Substitutions in a minibinder against the toxin RelE

Target, the bacterial addiction module toxin RelE: MISYERLSTFDKEFKKLFKKYRSLNEDLTVFKDALELFPCGQSNNSQIVNDSGNVKIIKSRLFCRYLRGSTLRIVYAYHQNENLICFLEIYFKGQKENEDRSRIKAYLSELTK

Starting binder, 75 residues: ESALVRALLKELKSYASKRKLTAAERRGFLVVAQKLILLLPPAPGAEANVDSDDPASVKLIKEIWSYDERIEANQ

The two are predicted to dock like this:
């Protein structure tokens, strides 16, 4: 029931990681199945980092079996009224401290135009 | 902790108790594992923070990886 979209920047990051972690296509599909149950919320592994009413930006741990845990972060926008998820960013926590806040800001800015 | 989290933990352990899983069952195991990761509540009084090394999350992820490794070896 959830509709999925993704930014071209997310696709680029995902392809780069997939070259190293070949389970990642399956891992993302498994993540989508879990999101059907829990599309957004606060937990130890899912954090609302921006809340603009209809649209929430969430950062979650993504389980990747080849990384011996969940060092990947996936950032997405949940559009509550549209029941739509747009994937914004995926990154390895060990190479990056935090999500790209400029990308989030730009994304949200485009929604108000 | 919710009734949903308890049910998912039971399901995870049921998968982990089997010697072999079909491809479909292994997929189900991975889906249950990812649901648990997303749903794991913060400690009482704590705020959600995906960048902290929360002991409960670390323990759960290690347990899931341990089960997956054993299941893979038995396939």
């Amino acid at each position: 029931m959830i509709s999925y979209e993704r930014l071209s920047t997310f696709d680029k990051e995902f392809k780069k990681l997939f070259k190293k972690y070949r389970s990642l296509n399956e891992d993302l599909t498994v993540f989508k199945d879990a999101l059907e149950l829990f599309p957004c919320g606060q937990s130890n592994n899912s954090q609302i980092v921006n809340d603009s009413g209809n649209v929430k930006i969430i950062k979650s741990r993504l389980f990747c079996r080849y990384l011996r845990g969940s060092t990947l972060r996936i950032v997405y926008a949940y559009h509550q009224n549209e029941n739509l998820i747009c994937f914004l960013e995926i990154y390895f926590k060990g190479q990056k401290e935090n999500e790209d806040r400029s990308r989030i800001k730009a994304y949200l800015s485009e929604l108000t135009k | 902790e919710s009734a949903l989290v308890r049910a998912l933990l039971k399901e995870l352990k049921s998968y982990a108790s089997k010697r072999k899983l079909t491809a479909a069952e292994r997929r189900g195991f991975l889906v249950v594992a990812q649901k648990l990761i997303l749903l794991l509540p913060p400690a009482p009084g704590a705020e959600a923070n995906v960048d902290s090394d929360d002991p409960a999350s670390v323990k759960l992820i290690k347990e899931i990886w341990s089960y997956d490794e054993r299941i893979e070896a038995n396939q």

The binder's second helix lay along the target helix bearing Val30, Phe31, Asp33 and Ala34. The following binder loop ran past target Gln42 to Gln47 toward Lys59, Arg61 and Arg73, and the third helix faced target Phe63, Arg65 and Arg68. All structures and binding changes here were computed, not measured. Each step modified the parent sequence, meaning the best design so far.

Step 1. Binder Leu38 packed against target Phe31 and Ala34, and its backbone hydrogen-bonded to target Ser43. Changing leucine 38 to valine sent predicted binding sharply down. No reliable pose emerged, perhaps because the shorter, beta-branched side chain fitted this hydrophobic patch poorly.

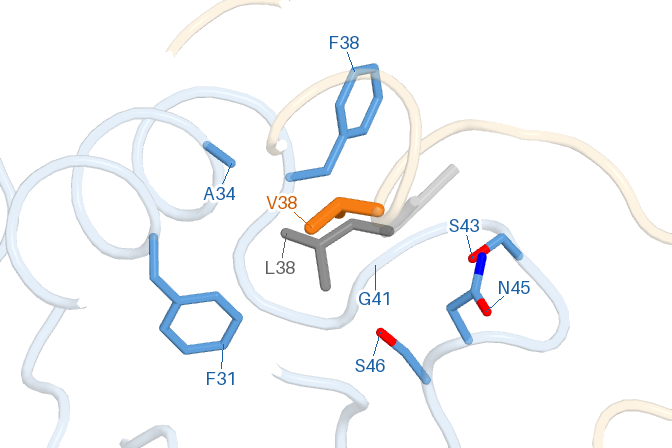
Leucine 38 to valine near target Phe31, Ala34 and Ser43, with the old side chain gray, the new one orange and target residues blue. The close-ups each come from a single predicted structure, whose polar contacts are dashed; the text follows the consensus of the predictions, so the two can differ.

Step 2. Binder Leu39 rested on target Phe38. For leucine 39 to asparagine, the result was a large predicted deterioration. The complex could not be modelled confidently; a polar amide was probably a poor partner for the aromatic ring.

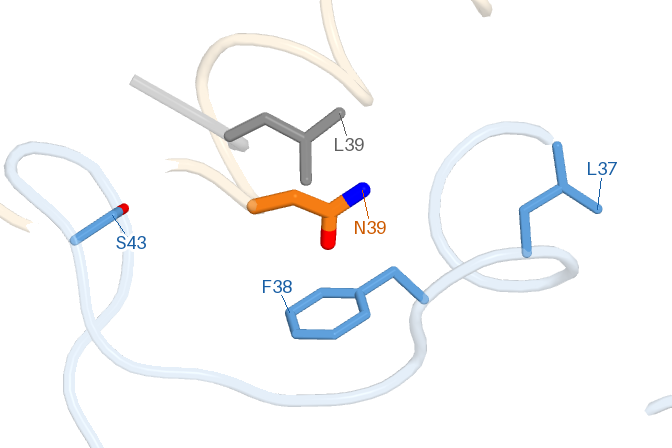
Leucine 39 to asparagine near target Leu37, Phe38 and Ser43.

Step 3. Binder Leu4 touched target Leu37, and binder Arg26 sat near the like-charged target Arg65. Together, leucine 4 to phenylalanine and arginine 26 to lysine disfavored modelled binding. Neither new residue held a steady contact, and binder Glu72 lost its salt bridge to target Arg65. The two effects could not be separated.

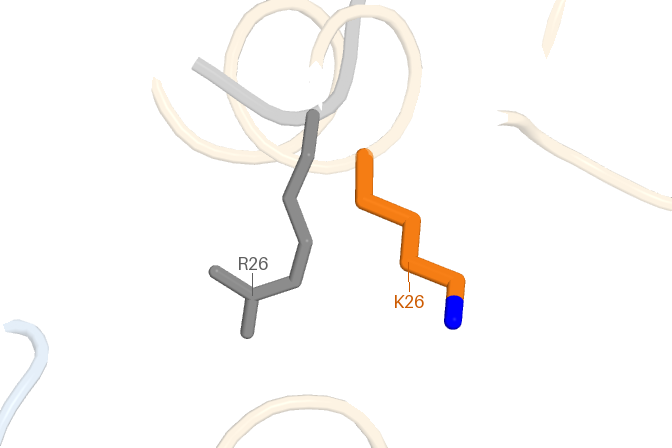
Arginine 26 to lysine, with the old binder laid onto the new pose and no target residue close enough to draw.

Step 4. In the binder loop, Val50 packed against target Asn45 to Gln47, Lys59, Ser60 and Arg73. With valine 50 to proline, predicted binding rose greatly, and this became the parent sequence. Proline kept most of that packing and the backbone hydrogen bonds to target Arg61 and Arg73, while binder Arg27 gained a bond to target Thr29. The ring may have stiffened the loop in a suitable shape.

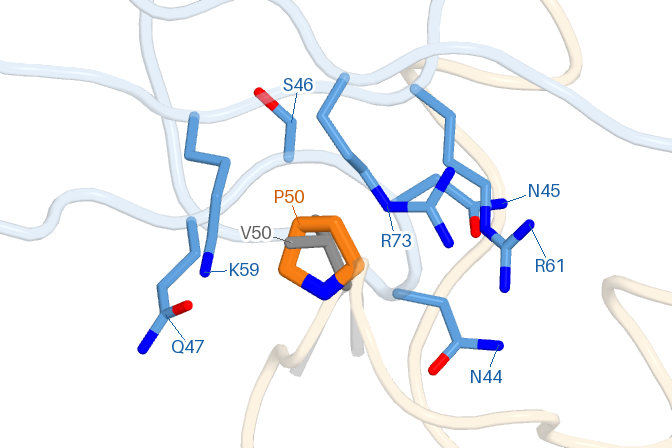
Valine 50 to proline among target Asn45, Gln47, Lys59, Arg61 and Arg73.

Step 5. Binder Ala48 touched target Gln42, Ser43 and Gln47. The verdict on alanine 48 to proline was weaker predicted binding. Proline missed target Gln47, and the distant binder Arg27 lost contacts with target Thr29 and Val30, suggesting a shifted pose in this background.

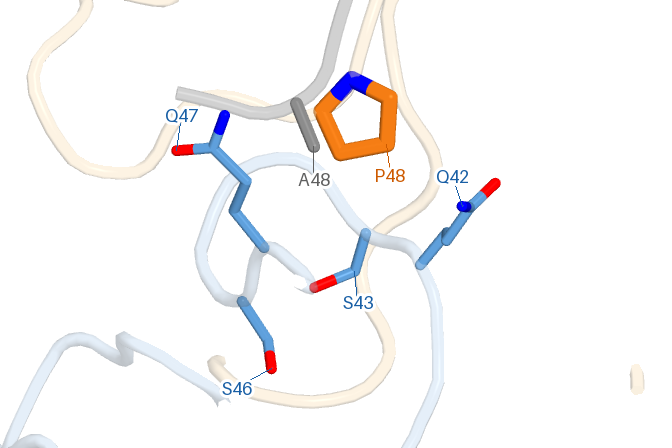
Alanine 48 to proline beside target Gln42, Ser43 and Gln47.

Step 6. Binder Trp65 lay against target Phe63, Arg68 and Gly69. Tryptophan 65 to aspartate had a neutral influence on computed binding, and the parent sequence stayed. Aspartate formed a salt bridge with target Arg68 and a hydrogen bond to the target Gly69 backbone, plausibly offsetting the lost aromatic packing.

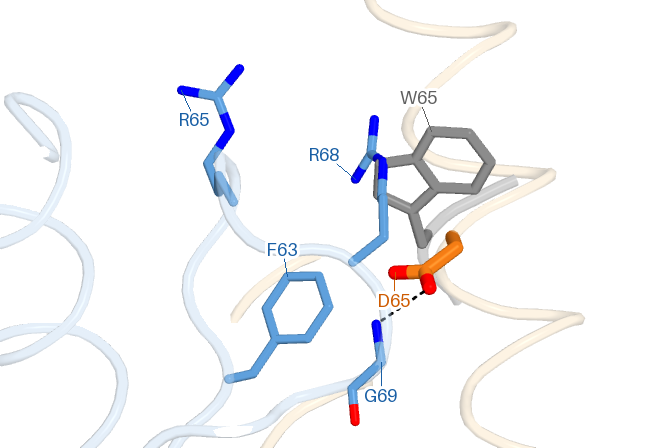
Tryptophan 65 to aspartate near target Phe63, Arg68 and Gly69.

Step 7. Binder Leu38 still sat on target Phe31 and Ala34. On changing leucine 38 to tyrosine, predicted binding fell. Tyrosine kept both contacts and bonded to the target Phe63 backbone, but the bond to target Ser43 disappeared, as did binder Arg27's contacts with target Thr29 and Val30. Taken with valine, this suggested a site suited to leucine's size and shape.

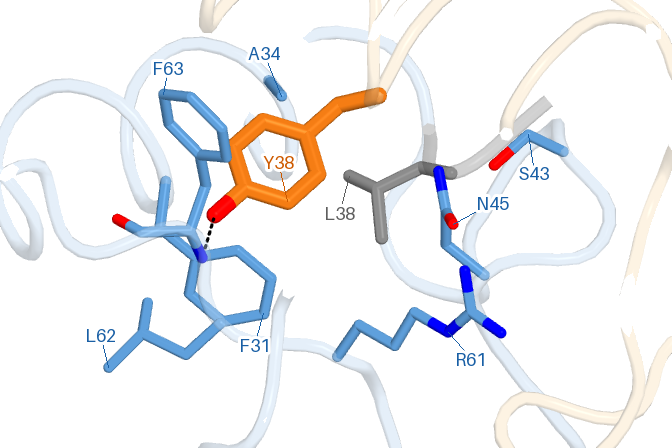
Leucine 38 to tyrosine near target Phe31, Ala34, Ser43 and Phe63.

Step 8. Binder Gln34 packed on target Phe31 and Ala34 and hydrogen-bonded to the backbone of target Arg61 and Phe63. Glutamine 34 to leucine brought a steep decline in predicted binding. No dependable pose was found. Leucine's side chain could form neither bond, probably leaving those backbone groups without a partner.

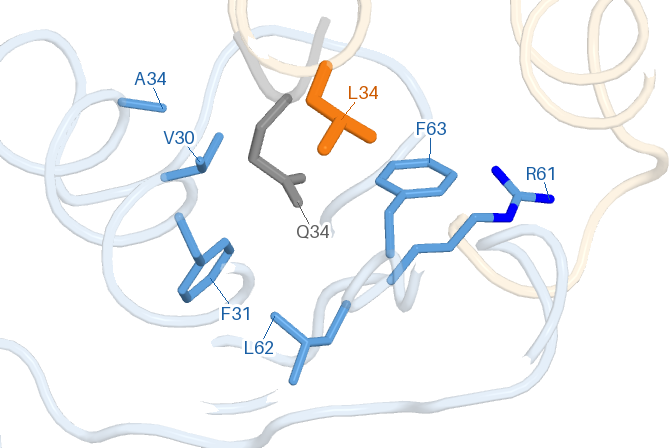
Glutamine 34 to leucine near target Phe31, Ala34, Arg61 and Phe63.

Step 9. Binder Leu30 packed against target Val30 and Arg65. Leucine 30 to aspartate worked against modelled binding. Aspartate gained a salt bridge to target Arg65 but lay near target Asp27, and binder Arg27 again lost contacts. Repulsion and poorer hydrophobic cover of target Val30 may have outweighed the new pairing.

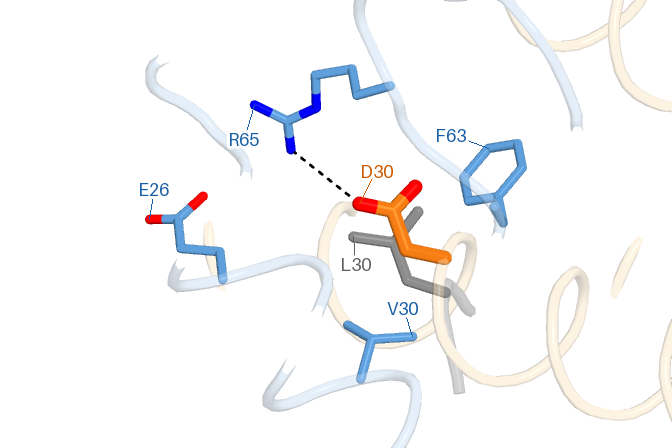
Leucine 30 to aspartate near target Val30, Phe63 and Arg65.

Step 10. Binder Arg27 bonded to target Thr29 and Asp33, while binder Asp51 formed salt bridges with target Lys59 and Arg73. With arginine 27 to tryptophan and aspartate 51 to glutamate, predicted binding dropped heavily. The binder had no convincing placement. Either the lost positive charge or the longer acid could have been responsible.

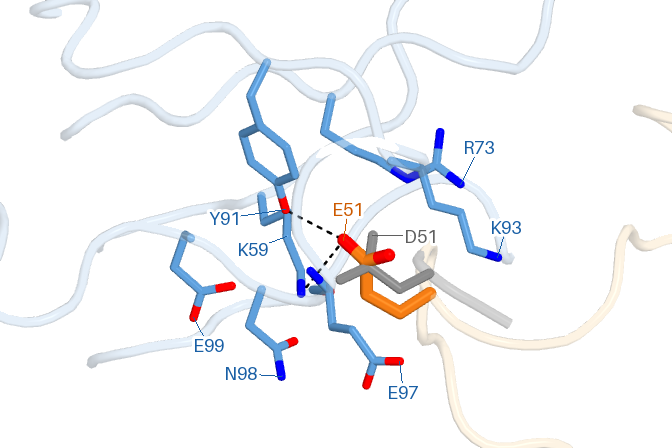
Aspartate 51 to glutamate near target Lys59, Arg73, Lys93 and Glu99.

Step 11. Binder Val31 touched target Val30 and Asp33. The outcome for valine 31 to isoleucine was a severe loss of predicted binding, with no trustworthy pose. One extra methylene may have crowded the two helices, although the contacts alone did not explain so large an effect.

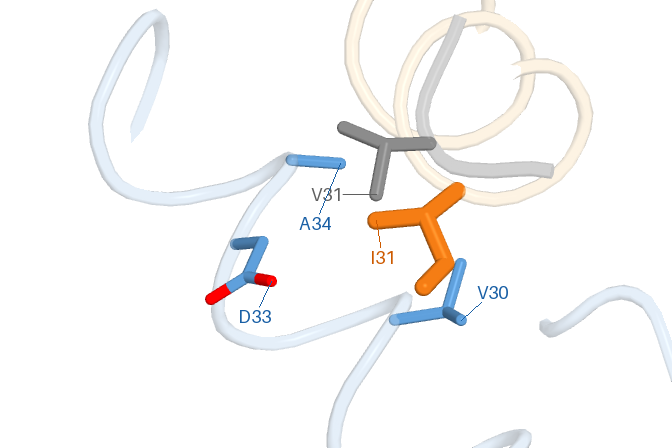
Valine 31 to isoleucine, laid onto the earlier design's pose, beside target Val30, Asp33 and Ala34.

Step 12. Binder Lys35 packed on target Ala34. Lysine 35 to leucine favored predicted binding and was carried forward. Leucine reached target Leu37 as well, and binder Leu38 moved from target Ala34 to Phe38. An uncharged side chain likely suited this hydrophobic face better.

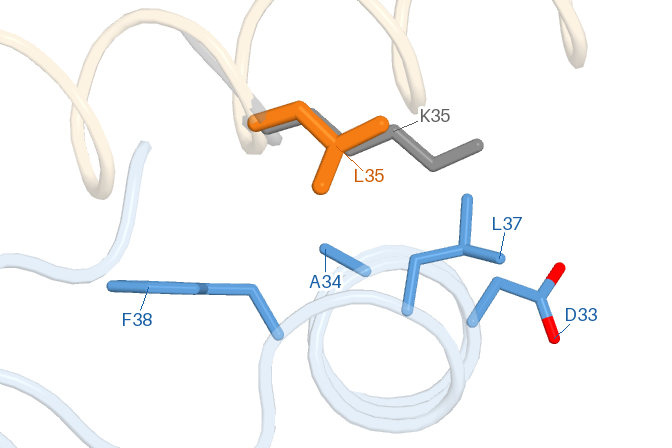
Lysine 35 to leucine near target Ala34, Leu37 and Phe38.

Step 13. Binder Ala48 now touched target Ser43 and Gln47, and binder Ser57 hydrogen-bonded to target Asn44 and Asn45. With alanine 48 to proline and serine 57 to threonine, predicted binding went up, and both entered the parent sequence. Proline added contact with target Gln42; threonine kept both bonds and packed on target Asn45 and Arg61. Binder Asn49 gained a backbone bond to target Asn44, and binder Asp53 a salt bridge to target Arg61. The same proline had been unfavorable in step 5, so the gain could have reflected threonine, the pairing or the newer background.

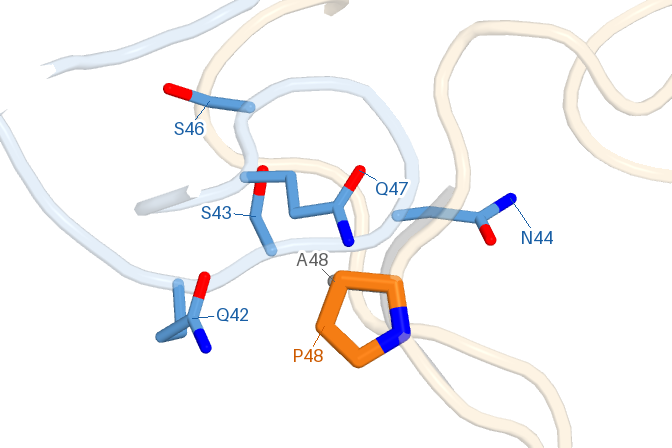
Alanine 48 to proline beside target Gln42, Ser43, Asn44 and Gln47.

Step 14. Binder Gln34 still bonded to the target backbone, and binder Ile37 packed on target Asn45, Arg61 and Phe63. Glutamine 34 to methionine with isoleucine 37 to alanine produced a major predicted setback. No pose was credible. Losing the amide echoed step 8, but the smaller residue at 37 may also have left a gap.

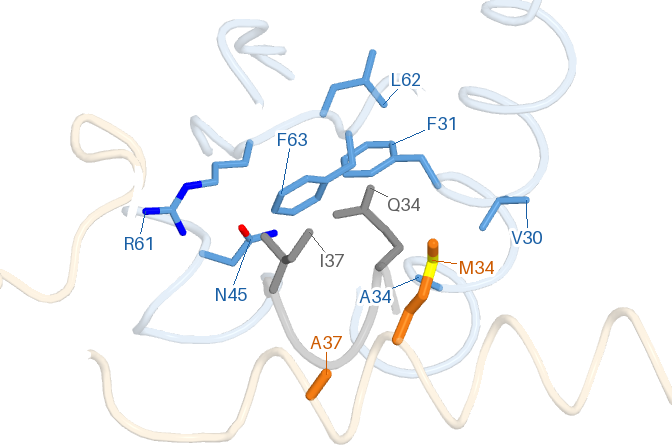
Glutamine 34 to methionine and isoleucine 37 to alanine near target Phe31, Asn45, Arg61 and Phe63.

Step 15. Binder Leu30 touched target Val30 and Arg65, and binder Ile61 touched target Arg61 and Gly69 to Thr71. Leucine 30 to proline with isoleucine 61 to phenylalanine strongly disfavored modelled binding. Proline kept only target Val30, phenylalanine only target Arg61 and Ser70, and binder Arg27 lost its salt bridge to target Asp33. Proline may have distorted the helix, though neither substitution was tested alone.

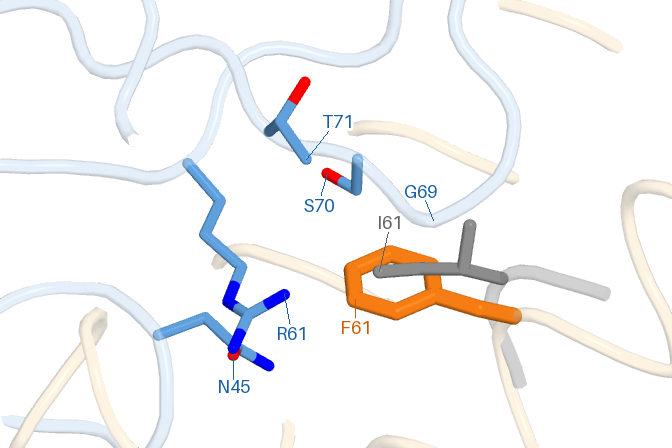
Isoleucine 61 to phenylalanine near target Arg61, Gly69, Ser70 and Thr71.

Step 16. Binder Asp68 formed a salt bridge with target Arg65. With aspartate 68 to leucine, predicted binding fell steeply. Leucine packed on target Phe63 instead, and the binder loop lost contacts with target Asn44, Gln47 and Lys93. The charge pair had probably helped anchor the third helix.

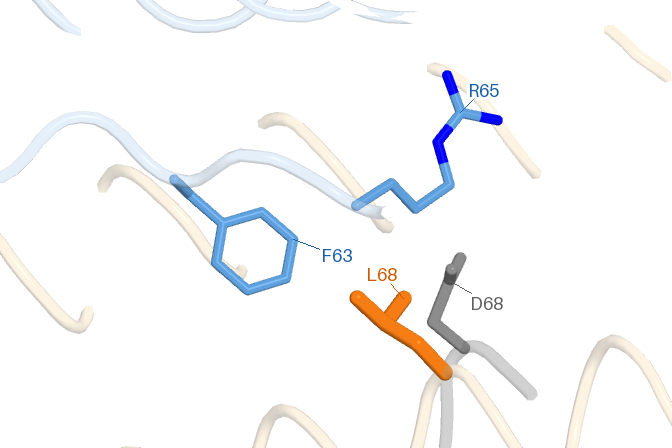
Aspartate 68 to leucine near target Phe63 and Arg65.

The best design came from step 13 and carried Leu35, Pro48, Pro50 and Thr57. Its interface was modelled confidently, and its predicted binding far exceeded that of the start.

Final binder: ESALVRALLKELKSYASKRKLTAAERRGFLVVAQLLILLLPPAPGAEPNPDSDDPATVKLIKEIWSYDERIEANQ

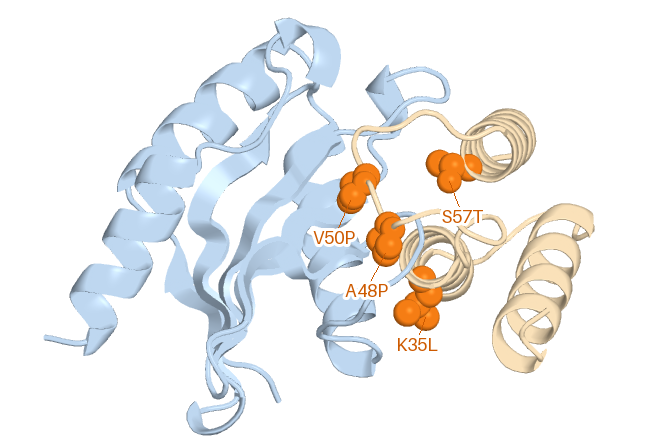
The final complex, with the target pale blue, the binder pale orange and side chains that differ from the start as orange spheres.

Against the target's hydrophobic face from Val30 to Phe38, the predictions favored leucines at binder positions 30, 35, 38 and 39, valine at 31, and glutamine at 34 to bond with the target backbone. In the binder loop they favored proline at 50, while proline at 48 was part of a gain only alongside Thr57 and Leu35. They also favored an acid at binder 68 facing target Arg65, whereas binder 65 accepted tryptophan or aspartate. Binder Arg27, Ile37, Asp51 and Ile61 looked worth keeping, though each was changed only in a pair. The predictions argued against resizing binder residues 31 or 38, putting polar groups at 30 or 39, and trading the polar contacts of 34 or 68 for hydrophobic packing.